The target is the bacterial UPF0235 protein ENN77_00030.

Target sequence: MLIEVEVRPGSSRRRVFVKDDGTYKVHLHSPPVEGRANAELLQALAKYFNCAKSQIVIKRGQKSRQKQILIED

Starting antibody Fv, with its heavy chain (HC) and light chain (LC) each numbered sequentially: VH: EVQLVESGGGLVQPGGSLRLSCAASGFTIDDYYIHWVRQAPGKGLEWVAYINADKGTTYYADSVKGRFTISADTSKNTAYLQMNSLRAEDTAVYYCARGPKYVDLDSNVPLGFEYWGQGTLVTVSS VL: DIQMTQSPSSLSASVGDRVTITCRASQSIFQLLAWYQQKPGKAPKLLIYSARYLQSGVPSRFSGSRSGTDFTLTISSLQPEDFATYYCQQTLVPPYTFGQGTKVEIK

Structure prediction before any mutation:
């Protein structure tokens, strides 16, 4: 499944929103430091979808708050 | 105490209109999605529609798209289902239910309809 | 739309029996499935969310599991109060479709 994700770093709560257009918004604790926010994003999505982090791949937007993510099931 | 109370059900002829209300208490509907789910007599549950009460955005099942309109009045903490061009197959008990806008990953927030109203019966018959 | 197919449509069992109800999704929904119990004349009650997590106040004899697109609700030792109809619901994307239901009768 290919999803579009907007990342909000530096949040007090980790939250996953399914937006009205079928895209996702993910709030993370991590500051906007590429490696830390991306690592936490994978953990957050793995928890939300109840899958392994290895099933989740950032396809586009490694350095962007707007990401395209592949989640294999 | 979280409560949802539906009202406005009744008997209506085919082609008629009816408006259902879902009055919420114990929470602010702005923070949630309000869903409508119906159940024809002796049949299963059918998801009908939701509203994001804060933004006013909606989604409808194909079976009701173009005929039903869901709305919300946040000042009254109430959602509405306007049903137009009613058909016999719309006969059902109509429930409203509260669904989450998001999952909080640091707490176990249920990803389901935790709270439901008691339902209101709509009968479409000549 | 994602279709949810429940089986069986009804069953009869004795108190103390292990009861299994299945629900199949027409495509992958990951673990995003809820189970509901409905007693006659009442609104549905959430039992299980995200395929396996028990809602607060739900007895531990209820459990949920997943194998691919097949989901299972198990009642380990059926009690008289478990007489009800059970529904699955996919919670991945709207329309948030339900299965057709499984009626459990106690004999």
């Amino acid at each position: 499944m290919l999803i579009e994700v907007e990342v909000r770093p530096g949040s007090s709560r980790r939250r996953v929103f399914v937006k009205d257009d079928g895209t996702y918004k993910v709030h993370l604790h991590s500051p906007p430091v590429e490696g830390r926010a991306n690592a936490e994003l994978l953990q957050a999505l793995a928890k939300y979808f109840n899958c392994a982090k290895s099933q989740i791949v950032i396809k586009r937007g490694q350095k962007s708050r707007q990401k395209q993510i592949l989640i294999e099931d | 105490e979280v409560q949802l109370v539906e009202s406005g059900g009744g008997l209506v002829q085919p082609g008629g209109s009816l408006r259902l209300s879902c009055a919420a208490s114990g929470f602010t509907i702005d923070d949630y999605y309000i869903h409508w789910v119906r159940q024809a007599p002796g049949k299963g549950l059918e998801w009908v529609a939701y509203i994001n009460a804060d933004k006013g955005t909606t989604y409808y099942a194909d079976s009701v798209k173009g005929r039903f309109t869901i709305s919300a009045d946040t000042s009254k903490n109430t959602a509405y289902l306007q049903m137009n061009s009613l058909r016999a197959e719309d006969t059902a008990v109509y429930y409203c239910a509260r669904g989450p806008k998001y999952v909080d990953l640091d707490s176990n927030v249920p990803l389901g309809f935790e709270y439901w109203g008691q339902g209101t019966l709509v009968t479409v018959s000549s | 739309d994602i279709q949810m197919t429940q089986s069986p449509s009804s069953l009869s069992a004795s108190v103390g029996d292990r009861v299994t109800i299945t629900c199949r999704a027409s495509q992958s929904i990951f673990q995003l499935l809820a189970w509901y119990q409905q007693k006659p004349g009442k609104a549905p009650k959430l039992l299980i969310y995200s395929a396996r997590y028990l809602q607060s106040g739900v007895p531990s004899r209820f459990s949920g599991s997943r194998s691919g697109t097949d989901f299972t609700l198990t009642i380990s030792s059926l009690q008289p109060e478990d007489f009800a109809t059970y529904y699955c619901q996919q919670t991945l994307v709207p329309p948030y479709t339900f299965g057709q239901g499984t009626k459990v009768e106690i004999k």

Every structure here is computed, and every statement about binding is a prediction from a modeled interface, not a measurement.

The first design puts isoleucine in place of HC Val103, alanine in place of HC Leu105, arginine in place of LC Ser28 and tyrosine in place of LC Arg52, and its predicted binding falls far below that of the starting antibody. Originally, HC Leu105 in CDR-H3 nestles among target Arg14, Val16, Ala44, Lys47 and Tyr48, a space alanine probably cannot fill. No reliable bound structure emerges, however, so the cause is uncertain. The starting antibody remains the template, the best design so far and the base for further changes.

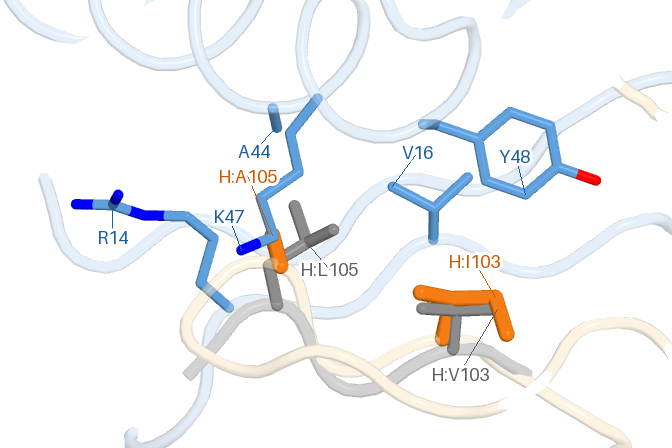
Alanine in place of HC Leu105 and isoleucine in place of HC Val103, with old side chains gray, new ones orange and target residues, including Val16 and Tyr48, blue. Only one of the repeated predictions is pictured each time, with dashes for its possible hydrogen bonds; a bond that most other predictions lack is treated as absent in the text.

With glycine in place of HC Thr57, alanine in place of HC Ser107, tyrosine in place of LC Phe30 and methionine in place of LC Leu92, modeled binding drops. LC Tyr30 adds hydrogen bonds to the backbone of target Met1 and Ile71, and LC Met92 still rests on target Met1. HC Gly57 bonds to target Asp20 through its backbone but loses threonine's packing, while HC Ala107 gives up a faint touch on target Arg13. Extra hydrogen bonds do not guarantee a better design.

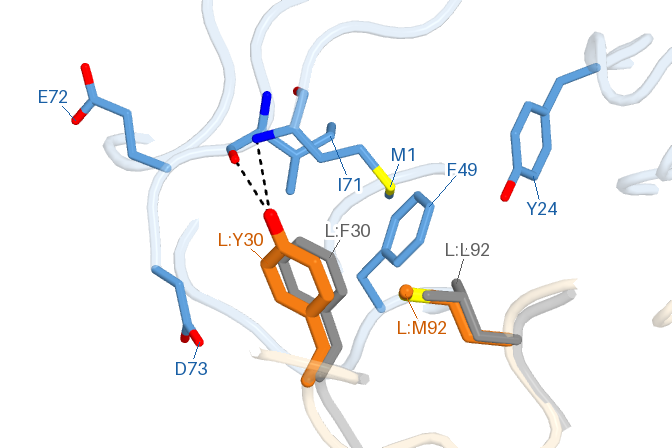
Tyrosine in place of LC Phe30 and methionine in place of LC Leu92, near target Met1, Phe49 and Ile71.

When serine goes in place of HC Thr57, leucine in place of HC Lys101 and asparagine in place of LC Tyr53, binding is expected to strengthen. The contacts do not readily explain this, since the new residues touch the target lightly or not at all. HC Tyr50 takes over the packing against target Asp20, while HC Tyr33 loses its hydrogen bond there. Removing a positive charge from a loop that faces target arginines may help. This design becomes the template.

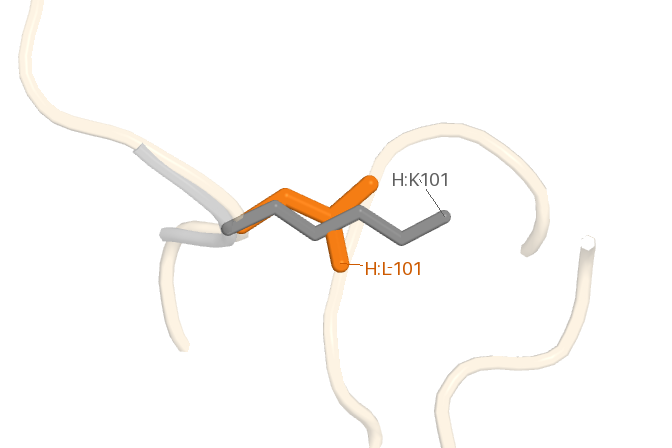
Leucine in place of HC Lys101, with no target residue near enough to show.

Were the template to take leucine in place of LC Phe30, glutamine in place of LC Leu32 and leucine in place of LC Arg52, the predicted result would be a loss of binding. Both new leucines keep their predecessors' partners. In CDR-L1, however, LC Leu32 lies against target Tyr48 and Phe49, and glutamine holds only the latter. A polar amide is plausibly a poor match for these rings.

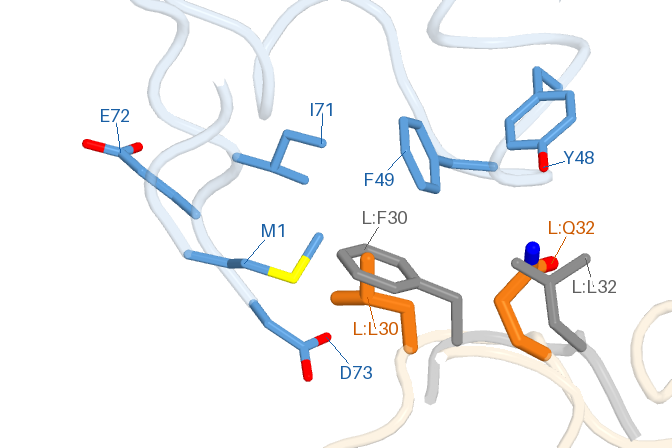
Leucine in place of LC Phe30 and glutamine in place of LC Leu32, near target Met1, Tyr48 and Phe49.

A design with asparagine in place of HC Tyr102 and alanine in place of HC Asp106 has a looser computed grip than the template. The tyrosine spans target Arg15 and Phe17, whereas the shorter asparagine reaches only the phenylalanine. Alanine also removes the aspartate's salt bridge to target Arg14. Either CDR-H3 loss could be responsible, and a bridge gained between HC Asp104 and target Arg13 does not compensate.

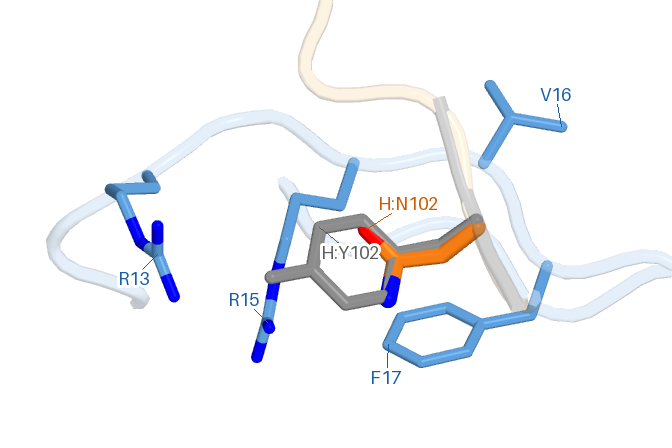
Asparagine in place of HC Tyr102, near target Arg15 and Phe17.

Putting aspartate in place of HC Tyr102, methionine in place of LC Phe30 and isoleucine in place of LC Gln31 leaves predicted binding far below the template's. The aspartate forms a salt bridge with target Arg15, and the methionine keeps phenylalanine's partners. Isoleucine, though, cannot supply glutamine's hydrogen bond to the backbone of target Tyr48, and HC Tyr33 lets go of target Val18. The new charge pair seems insufficient to offset the lost rings and hydrogen bonds.

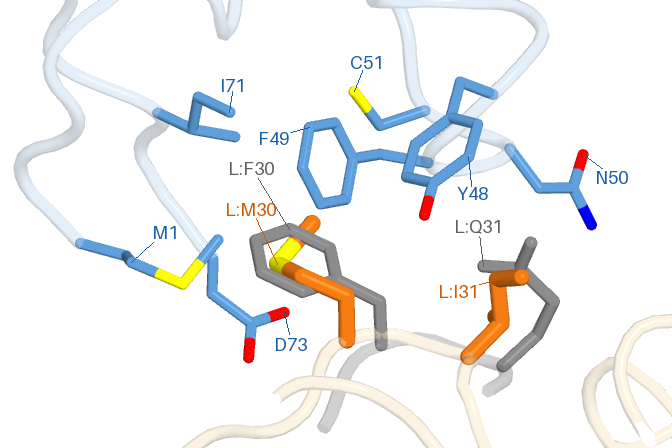
Methionine in place of LC Phe30 and isoleucine in place of LC Gln31, near target Tyr48, Phe49 and Asn50.

With asparagine in place of HC Val103, aspartate in place of LC Gln31 and isoleucine in place of LC Leu92, binding drops in the model. Like valine, HC Asn103 pairs its backbone with that of target Val16 and leans on target Tyr48, but it brings a polar group to that ring. LC Asp31 hydrogen-bonds to target Asn50 while losing target Tyr48 and Phe49. These costs may outweigh the packing that LC Ile92 adds on target Phe49.

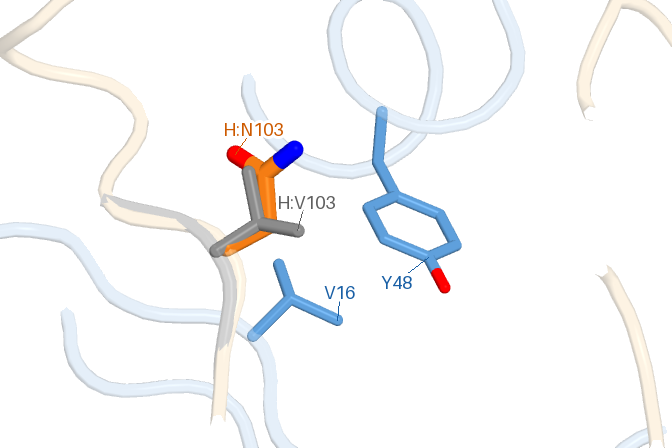
Asparagine in place of HC Val103, near target Val16 and Tyr48.

When isoleucine goes in place of HC Leu105 and aspartate in place of LC Ser28, binding is expected to weaken sharply. Isoleucine preserves the backbone hydrogen bonds but no longer packs against target Lys47 and Tyr48, perhaps because it branches closer to the backbone. The aspartate loses serine's hydrogen bond and packing with target Asp73, as might be expected of two negative charges.

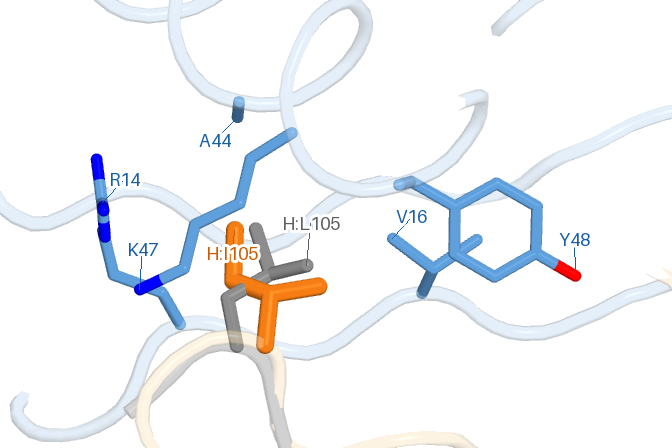
Isoleucine in place of HC Leu105, near target Val16, Ala44, Lys47 and Tyr48.

Were the template to take aspartate in place of HC Tyr33 and leucine in place of LC Gln31, the result would be a large loss of predicted binding. Each change removes a hydrogen bond to the target's backbone, the first at Val18 and the second at Tyr48. HC Asp33, in CDR-H1, makes no lasting contact and is probably too short, with a charge unsuited to nearby target Asp20. LC Leu31 retains only target Asn50.

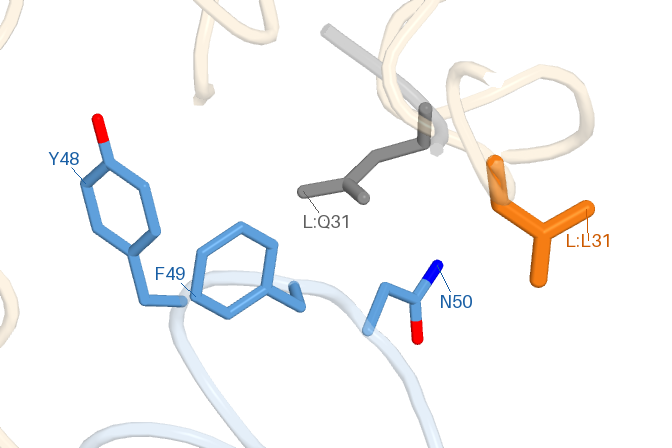
Leucine in place of LC Gln31, near target Tyr48, Phe49 and Asn50.

A design with glutamate in place of HC Tyr102, tyrosine in place of LC Phe30 and asparagine in place of LC Leu32 has a far looser modeled grip. Again, neither a salt bridge to target Arg15 nor the backbone bonds made by LC Tyr30 rescue the design. That tyrosine loses packing with target Phe49 and Asp73, and LC Asn32 merely grazes target Tyr48 and Phe49. Uncovering these aromatic residues is a likely cost.

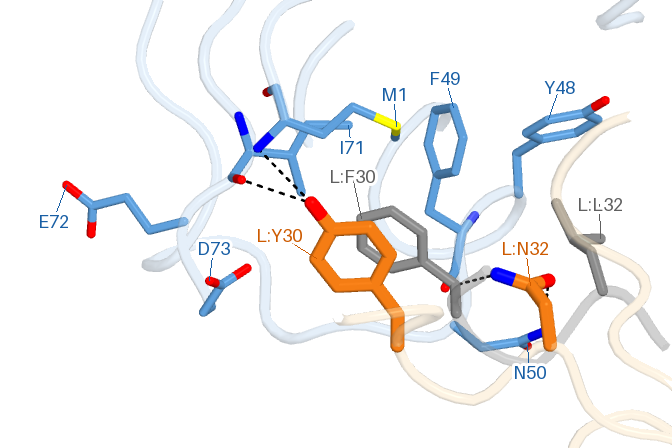
Tyrosine in place of LC Phe30 and asparagine in place of LC Leu32, near target Tyr48, Phe49 and Ile71.

Putting aspartate in place of LC Ser28 and tryptophan in place of LC Phe30 ranks the design far below the template in predicted binding. Tryptophan keeps all of phenylalanine's partners and adds target Glu72. The aspartate sits close to target Asp73, turning a hydrogen bond into a meeting of like charges. Repulsion is the more evident suspect, although tryptophan's bulk may contribute.

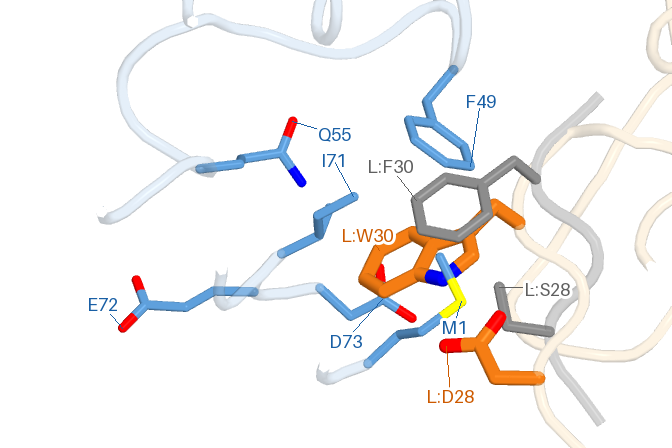
Tryptophan in place of LC Phe30 and aspartate in place of LC Ser28, near target Met1, Glu72 and Asp73.

With lysine in place of HC Tyr102, phenylalanine in place of HC Val103, glutamine in place of HC Leu105 and phenylalanine in place of LC Leu92, computed binding drops steeply. The complex cannot be modeled with confidence, so the new contacts are unknown. Judging from the template, lysine would face positively charged target Arg15, HC Phe103 might crowd target Tyr48, and glutamine would bring polarity into leucine's largely nonpolar seat.

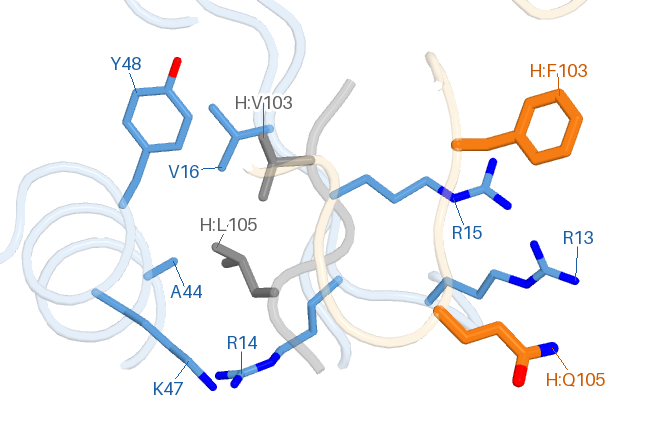
Glutamine in place of HC Leu105 and phenylalanine in place of HC Val103, overlaid on the template's pose near target Arg14, Val16 and Tyr48.

When serine goes in place of LC Gln31 and phenylalanine in place of LC Leu32, binding is predicted to strengthen. Serine trades glutamine's packing and its bond to target Tyr48 for a hydrogen bond to target Asn50. Phenylalanine meets target Tyr48 and Phe49 as leucine does, but its broad ring may cover them better, consistent with the poorer designs carrying polar residues here. Neither change is tested alone, and both enter the template.

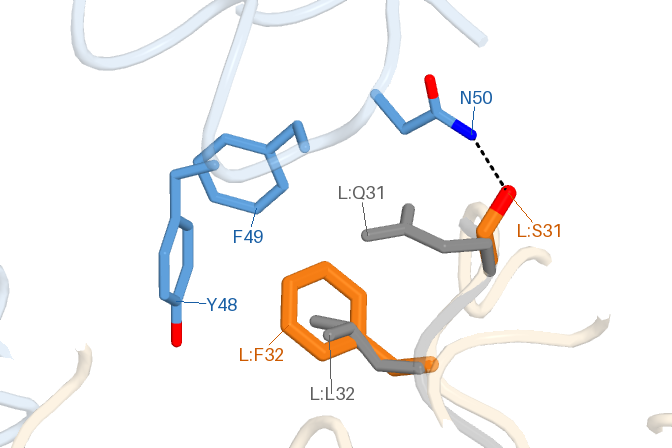
Serine in place of LC Gln31 and phenylalanine in place of LC Leu32, near target Tyr48, Phe49 and Asn50.

Were this template to take tryptophan in place of HC Tyr33, tyrosine in place of HC Leu105 and threonine in place of both LC Arg52 and LC Leu92, the modeled result would be a large loss of binding. HC Tyr105 leaves target Val16 and Tyr48 for target Glu40 and Gln43, suggesting that it is too large for leucine's site. HC Trp33 rests on target Asp20 without bonding to target Val18. LC Thr52 gains a hydrogen bond to target Asn50, while LC Thr92 falls out of contact.

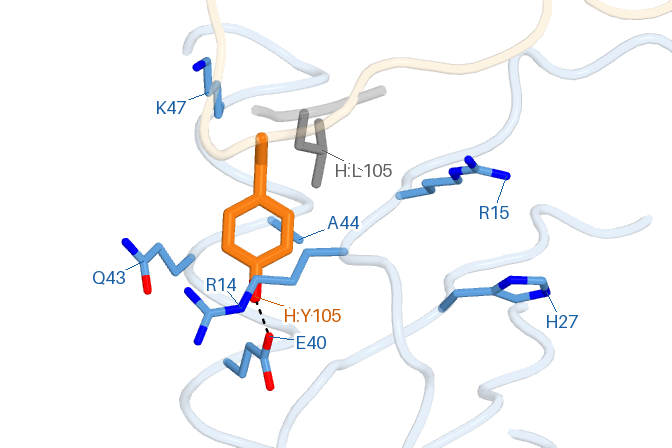
Tyrosine in place of HC Leu105, near target Arg14, Glu40, Gln43 and Ala44.

A design with lysine in place of HC Tyr33, leucine in place of HC Pro100, tryptophan in place of HC Val109 and leucine in place of LC Pro94 has a tighter predicted grip. Lysine, a long hydrogen-bond donor, preserves the bond to the backbone of target Val18. Tryptophan reaches target Tyr48 from a position where valine makes no lasting contact, a plausible source of the gain. LC Leu94 only brushes target Asp20 and HC Leu100 has no steady partner, so any effect of theirs may be indirect. All four changes are kept.

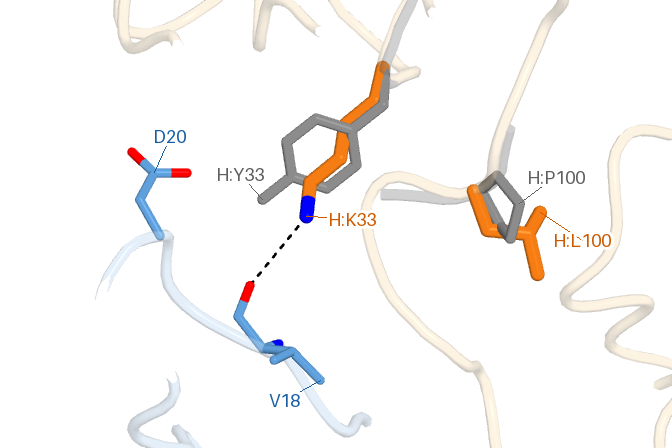
Lysine in place of HC Tyr33 and leucine in place of HC Pro100, with target Val18 and Asp20.

That design is the best overall, with a confidently modeled interface and far better predicted binding than the start. It carries Lys33, Ser57, Leu100, Leu101 and Trp109 in the HC, and Ser31, Phe32, Asn53 and Leu94 in the LC.

Final sequence: VH: EVQLVESGGGLVQPGGSLRLSCAASGFTIDDYKIHWVRQAPGKGLEWVAYINADKGSTYYADSVKGRFTISADTSKNTAYLQMNSLRAEDTAVYYCARGLLYVDLDSNWPLGFEYWGQGTLVTVSS VL: DIQMTQSPSSLSASVGDRVTITCRASQSIFSFLAWYQQKPGKAPKLLIYSARNLQSGVPSRFSGSRSGTDFTLTISSLQPEDFATYYCQQTLVLPYTFGQGTKVEIK

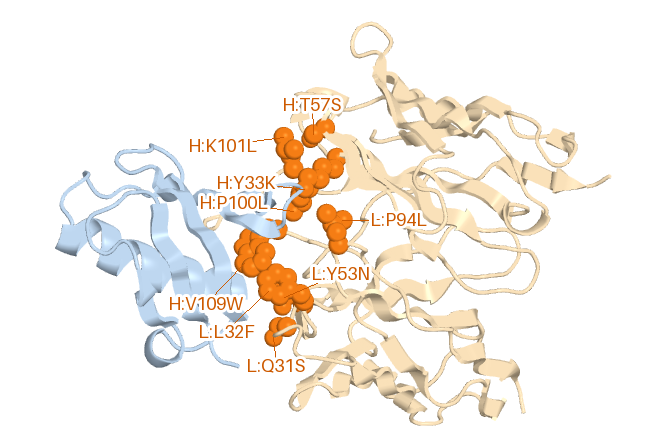
The whole final complex, with the target pale blue, the antibody pale orange and side chains that differ from the start as orange spheres.

Because the changes come in groups, the preferences at single positions are inferences. The predictions favor nonpolar cover for target Tyr48 and Phe49, supplied by aromatic LC Phe30, LC Phe32 and HC Trp109 together with HC Val103. They also favor a CDR-H3 that pairs with the backbone of target Arg14 and Val16, with leucine at HC 105, tyrosine at HC 102, and aspartates at HC 104 and 106 facing target Arg13 and Arg14. Around this core, they favor a long donor at HC 33 for the backbone of target Val18, and small neutral hydrogen-bonding residues at LC 28, LC 31 and HC 57 for target Asp73, Asn50 and Asp20, respectively.

The predictions argue against reshaping HC Leu105, replacing LC Phe30, putting polar side chains at HC 103 or LC 32, and placing an acid at LC 28 or HC 33. They also disfavor trading the ring of HC Tyr102 for a salt bridge.